# Substitutions in a minibinder against dihydroorotate dehydrogenase

The target is dihydroorotate dehydrogenase from Bacillales.

Target sequence: MASILVVGADHLGNMPEHLADIGFDEVMHMSGRKCQMVRKGIPDKVDAVLVLTDYVNHNLTKAIKQQAKEQEVPIYYAKRSWCSVKKALCACADTCEWLNDRKEALP

Starting binder sequence: SAYRAKLDRVYDIMMARIRGARGEGELRRLAEEAVRQFTREEGIHPWVVRVMWRLAEEAVRAEN

A model of the two together, with the target as the first chain:
Amino acid sequence: MASILVVGADHLGNMPEHLADIGFDEVMHMSGRKCQMVRKGIPDKVDAVLVLTDYVNHNLTKAIKQQAKEQEVPIYYAKRSWCSVKKALCACADTCEWLNDRKEALP
Amino acid sequence: SAYRAKLDRVYDIMMARIRGARGEGELRRLAEEAVRQFTREEGIHPWVVRVMWRLAEEAVRAEN
Repeated sequence: MASILVVGADHLGNMPEHLADIGFDEVMHMSGRKCQMVRKGIPDKVDAVLVLTDYVNHNLTKAIKQQAKEQEVPIYYAKRSWCSVKKALCACADTCEWLNDRKEALP
Repeated sequence: SAYRAKLDRVYDIMMARIRGARGEGELRRLAEEAVRQFTREEGIHPWVVRVMWRLAEEAVRAEN
């Protein structure tokens, strides 16, 4: 249904499962140590960029912010905890239920 | 809830705009406008607007 690019940290642990539960069926990850993917830009059809502020260097954050602006992709910032990420994305139950209802209504 | 009713109303507007669009260029322009407008005017989070628009495009495509 939705796709998200997570920027930062070496490993996401169970974050992809949590993100899938709120509607991000595709989770892409850019490590906080690797700037190489910054040259390629944010992948096509990404619905949101999430920067894990505790696990990303300043130059990478600056580059990703600029790319998200150029590609008109929403960008969000959170600490690497599910509570912080959920808050940053404003992922309330009504939103998730509405989106799922619409998805299931498609032929 | 009042929030779900707002999403329903916005979704219907999206459907109408998509039905009236002429070609992919206009669709892309309308999608970008929708994100800005509904974020600003309705307070719907930008990622939600983008996903709603994609679902509306799929729904309109399925009508034909």

All structures and effects on binding are computed rather than measured, and reflect how a prediction rates each interface.

## p.Leu7Trp

The starting binder is the first template. Its Leu7, in helix 1, rests against target Trp98. Substituting tryptophan is expected to hurt binding. The new ring touches target Thr95 as well as Trp98, but binder Tyr3 loses its hold on Thr95, which suggests crowding.

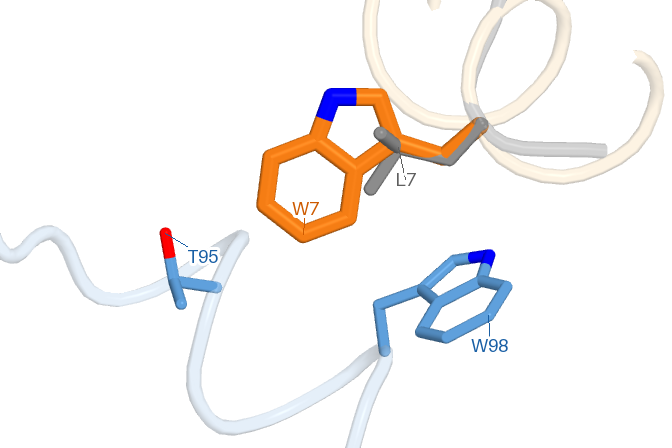
Substitution p.Leu7Trp, with the old side chain gray, the new one orange, and target Thr95 and Trp98 blue. The close-ups each come from a single predicted structure, whose polar contacts are dashed; a bond that most other predictions lack is treated as absent in the text.

## p.Arg50Trp

Binder Arg50, in helix 3, hydrogen-bonds to the backbone of target Val46 and Glu72 and lies against Pro74. The tryptophan mutant scores far below the template. No reliable binding arrangement emerges, perhaps because a rigid ring cannot reproduce arginine's long reach to the backbone.

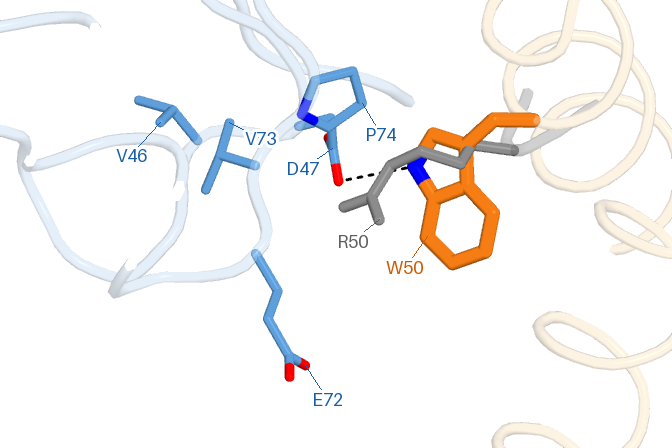
Substitution p.Arg50Trp beside target Val46, Glu72 and Pro74.

## p.Leu55Asp

Leu55, in binder helix 3, leans on target Lys103. With aspartate, the modelled interface deteriorates sharply. The binder cannot be placed with confidence. Although a charge pair with lysine looks plausible, this position probably needs nonpolar packing.

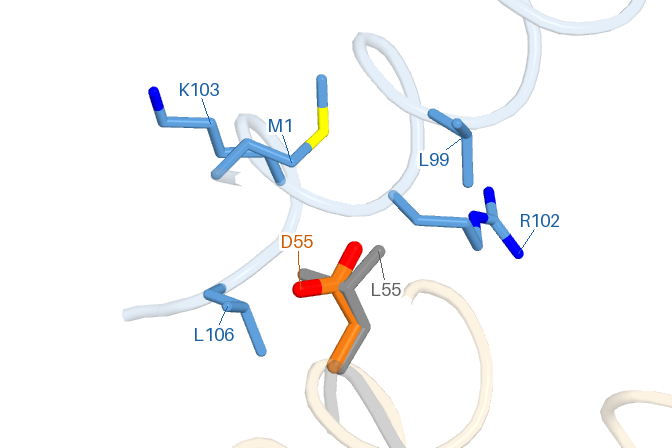
Substitution p.Leu55Asp, overlaid on the template's pose, near target Leu99, Lys103 and Leu106.

## p.Arg54Tyr

Binder Arg54, also in helix 3, hydrogen-bonds to the target's Met1 backbone and forms a salt bridge with its Asp47. Tyrosine is expected to hurt binding severely. The prediction gives no dependable complex; the bulky ring may fit poorly here.

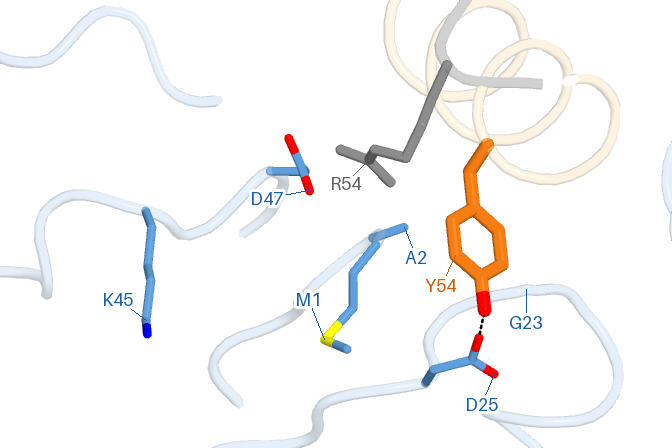
Substitution p.Arg54Tyr near target Met1, Asp25 and Asp47.

## p.Val51Phe

Val51, in binder helix 3, nestles among target Ala2, Asp47 and Leu99. The phenylalanine mutant scores below the template. Its ring keeps target Leu99 but trades the other partners for Gly23 and Lys103, suggesting that it is too large for valine's niche.

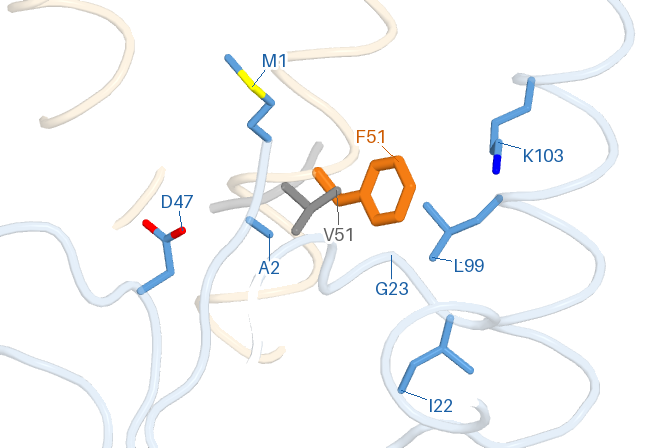
Substitution p.Val51Phe among target Ala2, Gly23, Asp47, Leu99 and Lys103.

## p.His45Gln

Binder His45, in the loop before helix 3, touches target Cys90. With glutamine, the modelled interface improves. The amide keeps that contact and hydrogen-bonds to target Tyr76, while binder Trp47 gains packing against target Ile22, Leu89 and Ala91 but loses its backbone bond to Tyr76. The flexible polar side chain may help seat this segment. This mutant becomes the template.

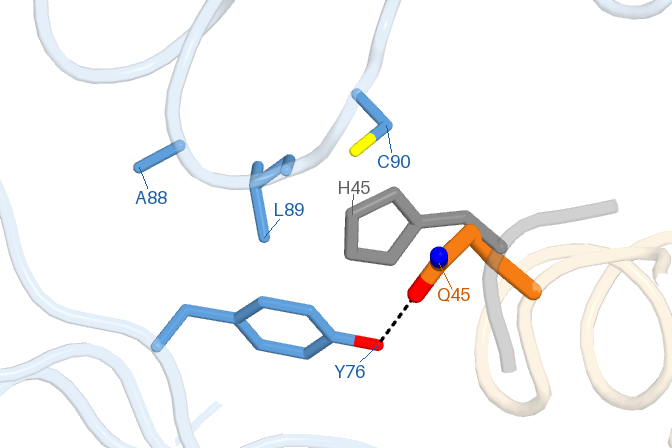
Substitution p.His45Gln beside target Tyr76 and Cys90.

## p.Tyr3Arg

Tyr3, in binder helix 1, lies against target Asp94 and Thr95 and hydrogen-bonds to the latter. The arginine mutant scores above the template. Arg3 touches target Cys92 instead, binder Leu7 reaches target Thr95, and binder Trp47 regains its backbone bond to target Tyr76. Positive charge may suit this acidic stretch, although Arg3 forms no salt bridge. The substitution joins p.His45Gln in the template.

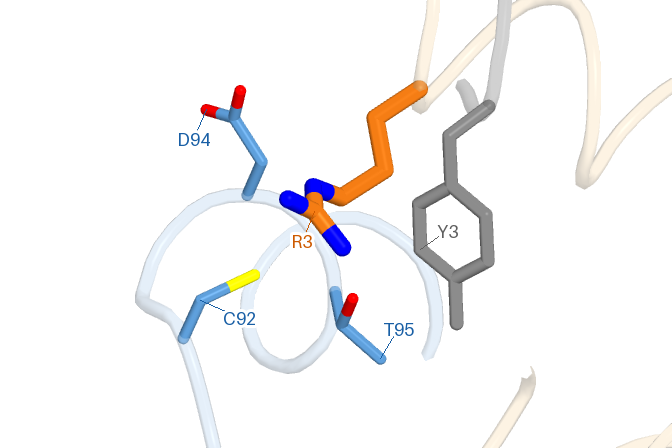
Substitution p.Tyr3Arg near target Cys92, Asp94 and Thr95.

## p.Trp47Phe

Binder Trp47, early in helix 3, contacts target Phe24, Tyr76 and Leu99 and hydrogen-bonds to the Leu89 backbone. Phenylalanine is expected to hurt binding greatly. It touches target Phe24, Tyr76 and Leu89, but loses Leu99 and the hydrogen bonds at this position. Tryptophan's size and ring NH probably both matter.

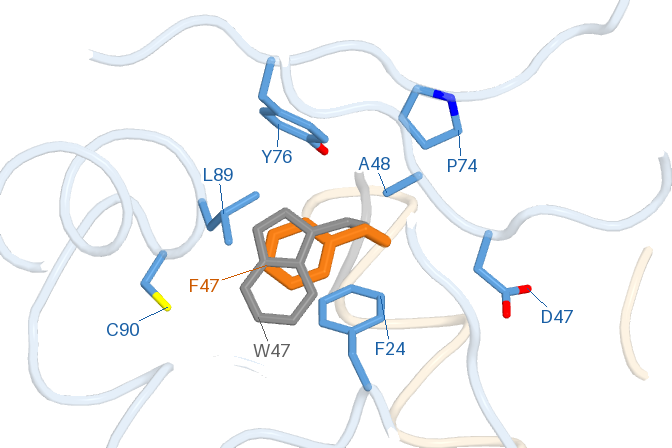
Substitution p.Trp47Phe among target Phe24, Tyr76 and Leu89.

## p.Ala62Leu

Near the end of helix 3, binder Ala62 meets target Pro107. The leucine mutant scores about level with the template and is not kept. It also reaches target Leu106, but extra packing on this terminal loop apparently adds little.

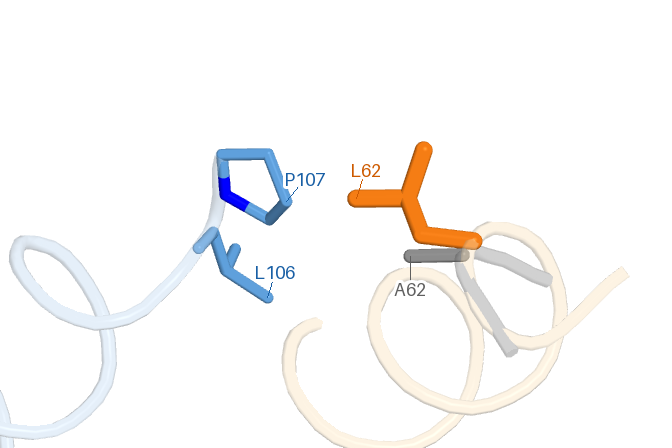
Substitution p.Ala62Leu beside target Leu106 and Pro107, with the old binder overlaid on the new pose.

## p.Arg50Tyr

Binder Arg50 now touches target Asp47 as well as Pro74, and still bonds to the Val46 and Glu72 backbone. With tyrosine, the modelled interface deteriorates markedly. The ring retains only target Asp47, so a hydroxyl seems a poor replacement for arginine's array of hydrogen-bond donors.

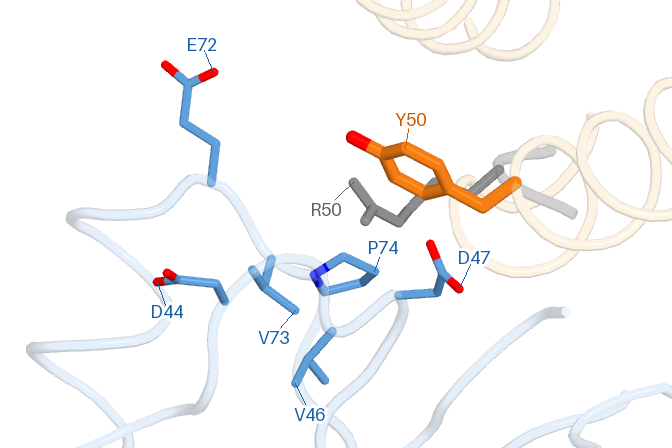
Substitution p.Arg50Tyr near target Val46, Asp47 and Glu72.

## p.Arg50Pro

Proline next replaces the same binder arginine, with its bonds to target Val46 and Glu72. This mutant scores far below the template. Proline only grazes target Asp47, donates no hydrogen bond and may distort the helix. The loss of arginine's charge and reach is the likely common thread at this position.

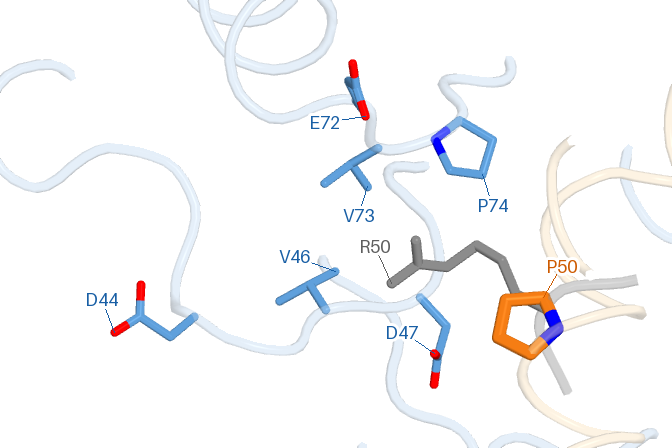
Substitution p.Arg50Pro near target Val46, Asp47 and Glu72.

## p.Gln45Pro

Binder Gln45 hydrogen-bonds to target Tyr76 and rests on Leu89 and Cys90. Proline is expected to hurt binding. It merely brushes target Leu89 and Cys90 and loses the bond, consistent with a need for a longer, polar side chain.

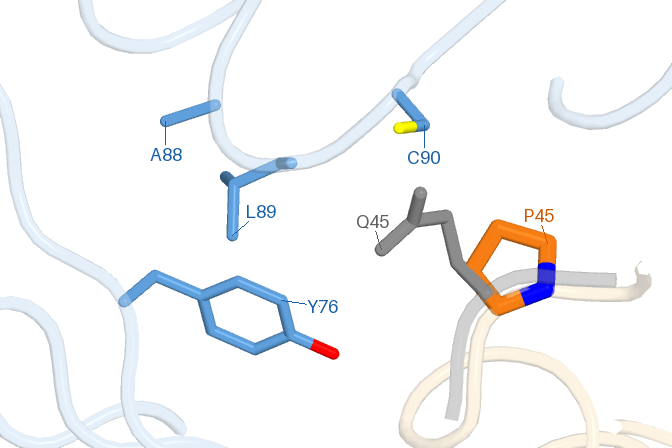
Substitution p.Gln45Pro beside target Tyr76, Leu89 and Cys90.

## p.Leu7Ile

Binder Leu7 sits against target Thr95 and Trp98. With its isomer isoleucine, the modelled interface deteriorates steeply. The new residue keeps these partners and adds target Asp94, so its own contacts do not explain the result. Branching near the backbone may shift helix 1, where binder Asp8 loses a salt bridge to target Arg102.

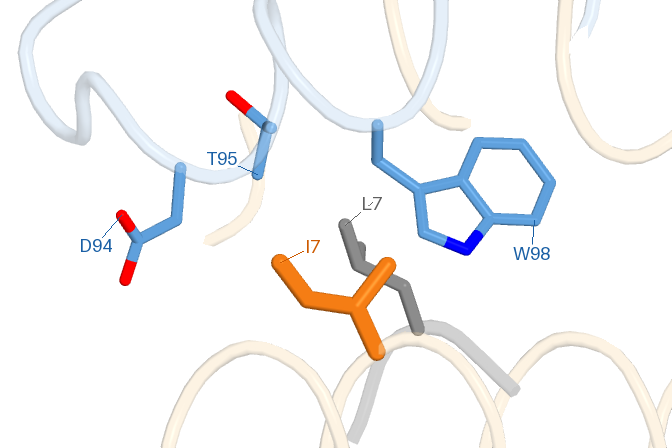
Substitution p.Leu7Ile against target Asp94, Thr95 and Trp98.

## p.Val51Gln

Glutamine replaces binder Val51 amid target Ala2, Asp47 and Leu99. The mutant scores far below the template. Only the contact with target Leu99 survives. Together with the phenylalanine result, this suggests a site suited to a compact, nonpolar residue.

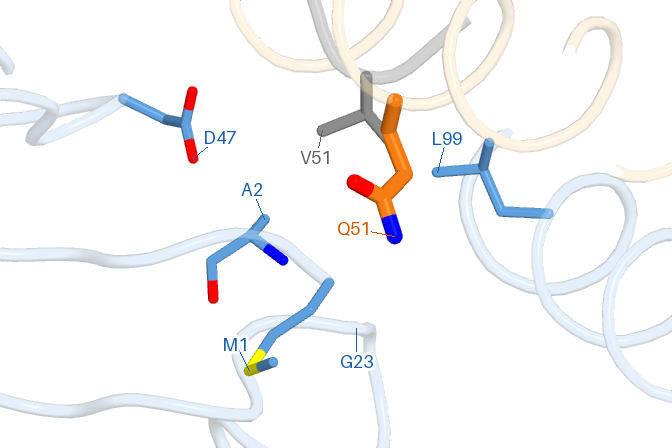
Substitution p.Val51Gln among target Ala2, Asp47 and Leu99.

## p.Arg4Val

Arg4, in binder helix 1, lies along target Trp98 and forms a salt bridge with Asp101. Valine is expected to hurt binding. It touches only target Asp94, presumably lacking the length and charge for arginine's interactions. A new salt bridge from binder Arg3 to target Asp94 does not make up the difference.

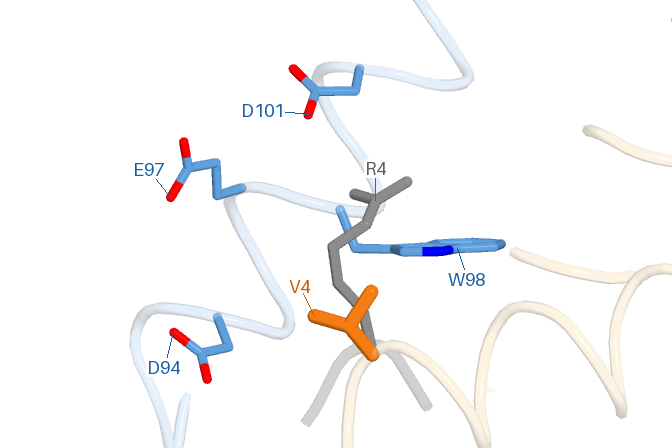
Substitution p.Arg4Val near target Asp94, Trp98 and Asp101.

## p.Tyr11Ala

Further along helix 1, binder Tyr11 covers target Trp98 and Arg102. The modelled interface deteriorates with alanine. The methyl group still meets target Trp98 but misses Arg102, suggesting that the ring's breadth is useful.

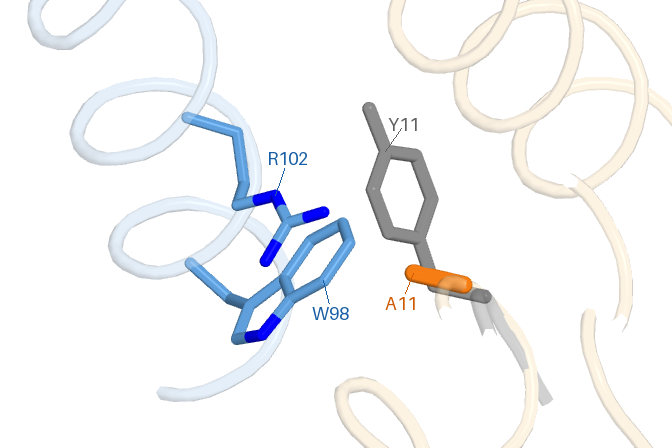
Substitution p.Tyr11Ala beside target Trp98 and Arg102.

## p.Asp8Glu

Binder Asp8 hydrogen-bonds to target Trp98 and pairs with Arg102. The glutamate mutant scores below the template. It preserves these interactions and adds packing on target Trp98, so local contacts offer no explanation. Farther away, binder Gln45 exchanges its contacts with target Tyr76 and Cys90 for backbone bonds, which may signal a shifted fit.

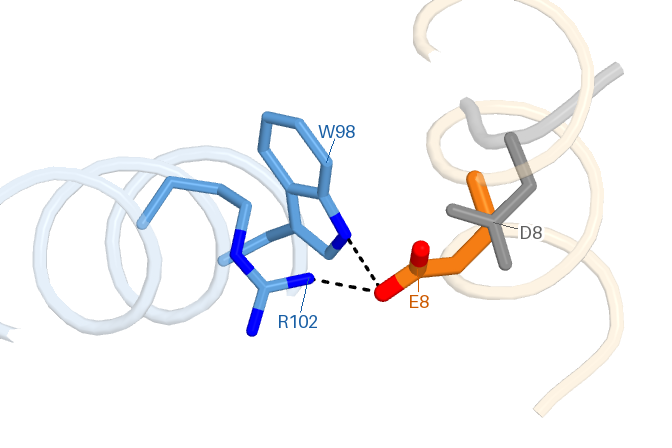
Substitution p.Asp8Glu beside target Trp98 and Arg102.

## p.Arg54Asn

Asparagine replaces binder Arg54, which bonds to the target's Met1 backbone and pairs with its Asp47. The substitution is expected to help binding. Asn54 gives up the salt bridge but keeps the backbone bond and also nestles against target Met1. The charge thus appears dispensable, and tyrosine's difficulty more likely lies in its shape. This mutant becomes the template.

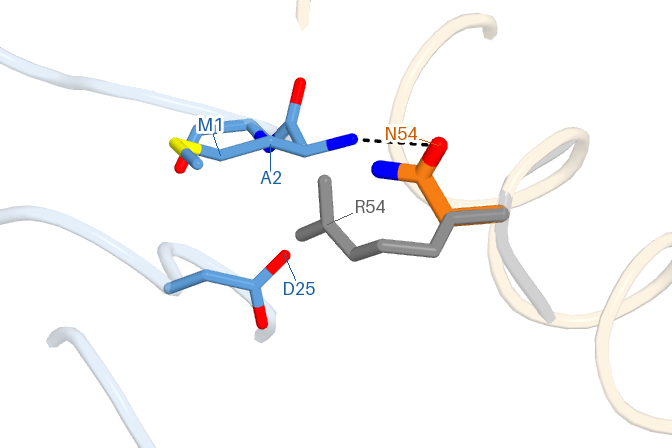
Substitution p.Arg54Asn near target Met1, Ala2 and Asp25, with the old binder overlaid on the new pose.

## p.Tyr11Phe

This substitution removes the hydroxyl from binder Tyr11, which rests on target Trp98 and Arg102. The mutant scores about the same as the template, and tyrosine stays. Phenylalanine holds the same partners. Set beside the alanine result, this implies that the ring matters more than its hydroxyl.

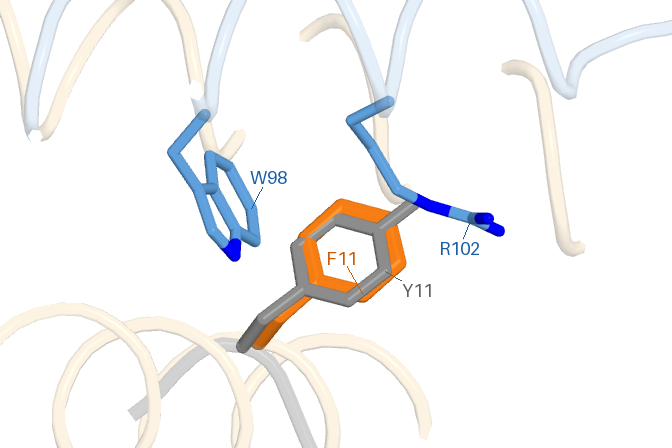
Substitution p.Tyr11Phe beside target Trp98 and Arg102.

## p.Tyr3Arg + p.His45Gln + p.Arg54Asn

The best design carries these three substitutions. It scores far above the starting binder, and its interface is predicted with confidence.

Final binder sequence: SARRAKLDRVYDIMMARIRGARGEGELRRLAEEAVRQFTREEGIQPWVVRVMWNLAEEAVRAEN

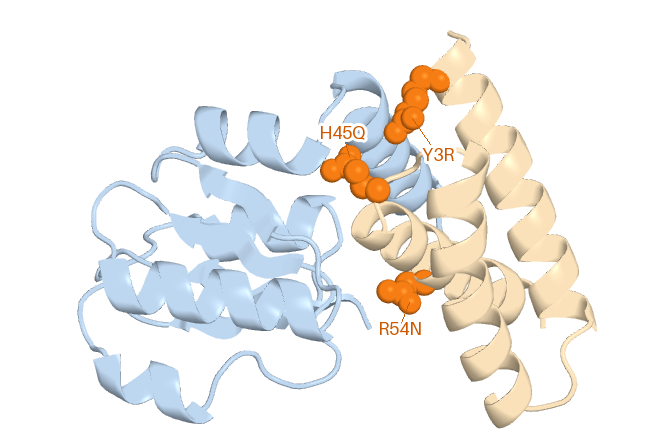
The final complex, with the target pale blue, the binder pale orange and the side chains that differ from the start as orange spheres.

The predictions favor a binder whose helix 3 sets Trp47 into the target's hydrophobic patch around Phe24, Tyr76, Leu89 and Leu99, supported by the binder's compact Val51 and nonpolar Leu55. Binder position 50 prefers arginine, which in the final model forms a salt bridge with target Asp47 in place of its earlier backbone bonds. Neutral amides suit binder positions 45 and 54, where they hydrogen-bond to target Tyr76 and the Met1 backbone, respectively.

On helix 1, the predictions favor surrounding target Trp98 with binder Arg4, Leu7, Asp8 and an aromatic ring at position 11, with arginine preferred to tyrosine at position 3. They disfavor aromatic rings at binder positions 7, 50, 51 and 54, proline at 45 and 50, polar replacements at 51 and 55, and small side chains at 4 and 11. Even conservative substitutions at positions 7, 8 and 47 are expected to hurt, whereas the peripheral position 62 accepts either alanine or leucine.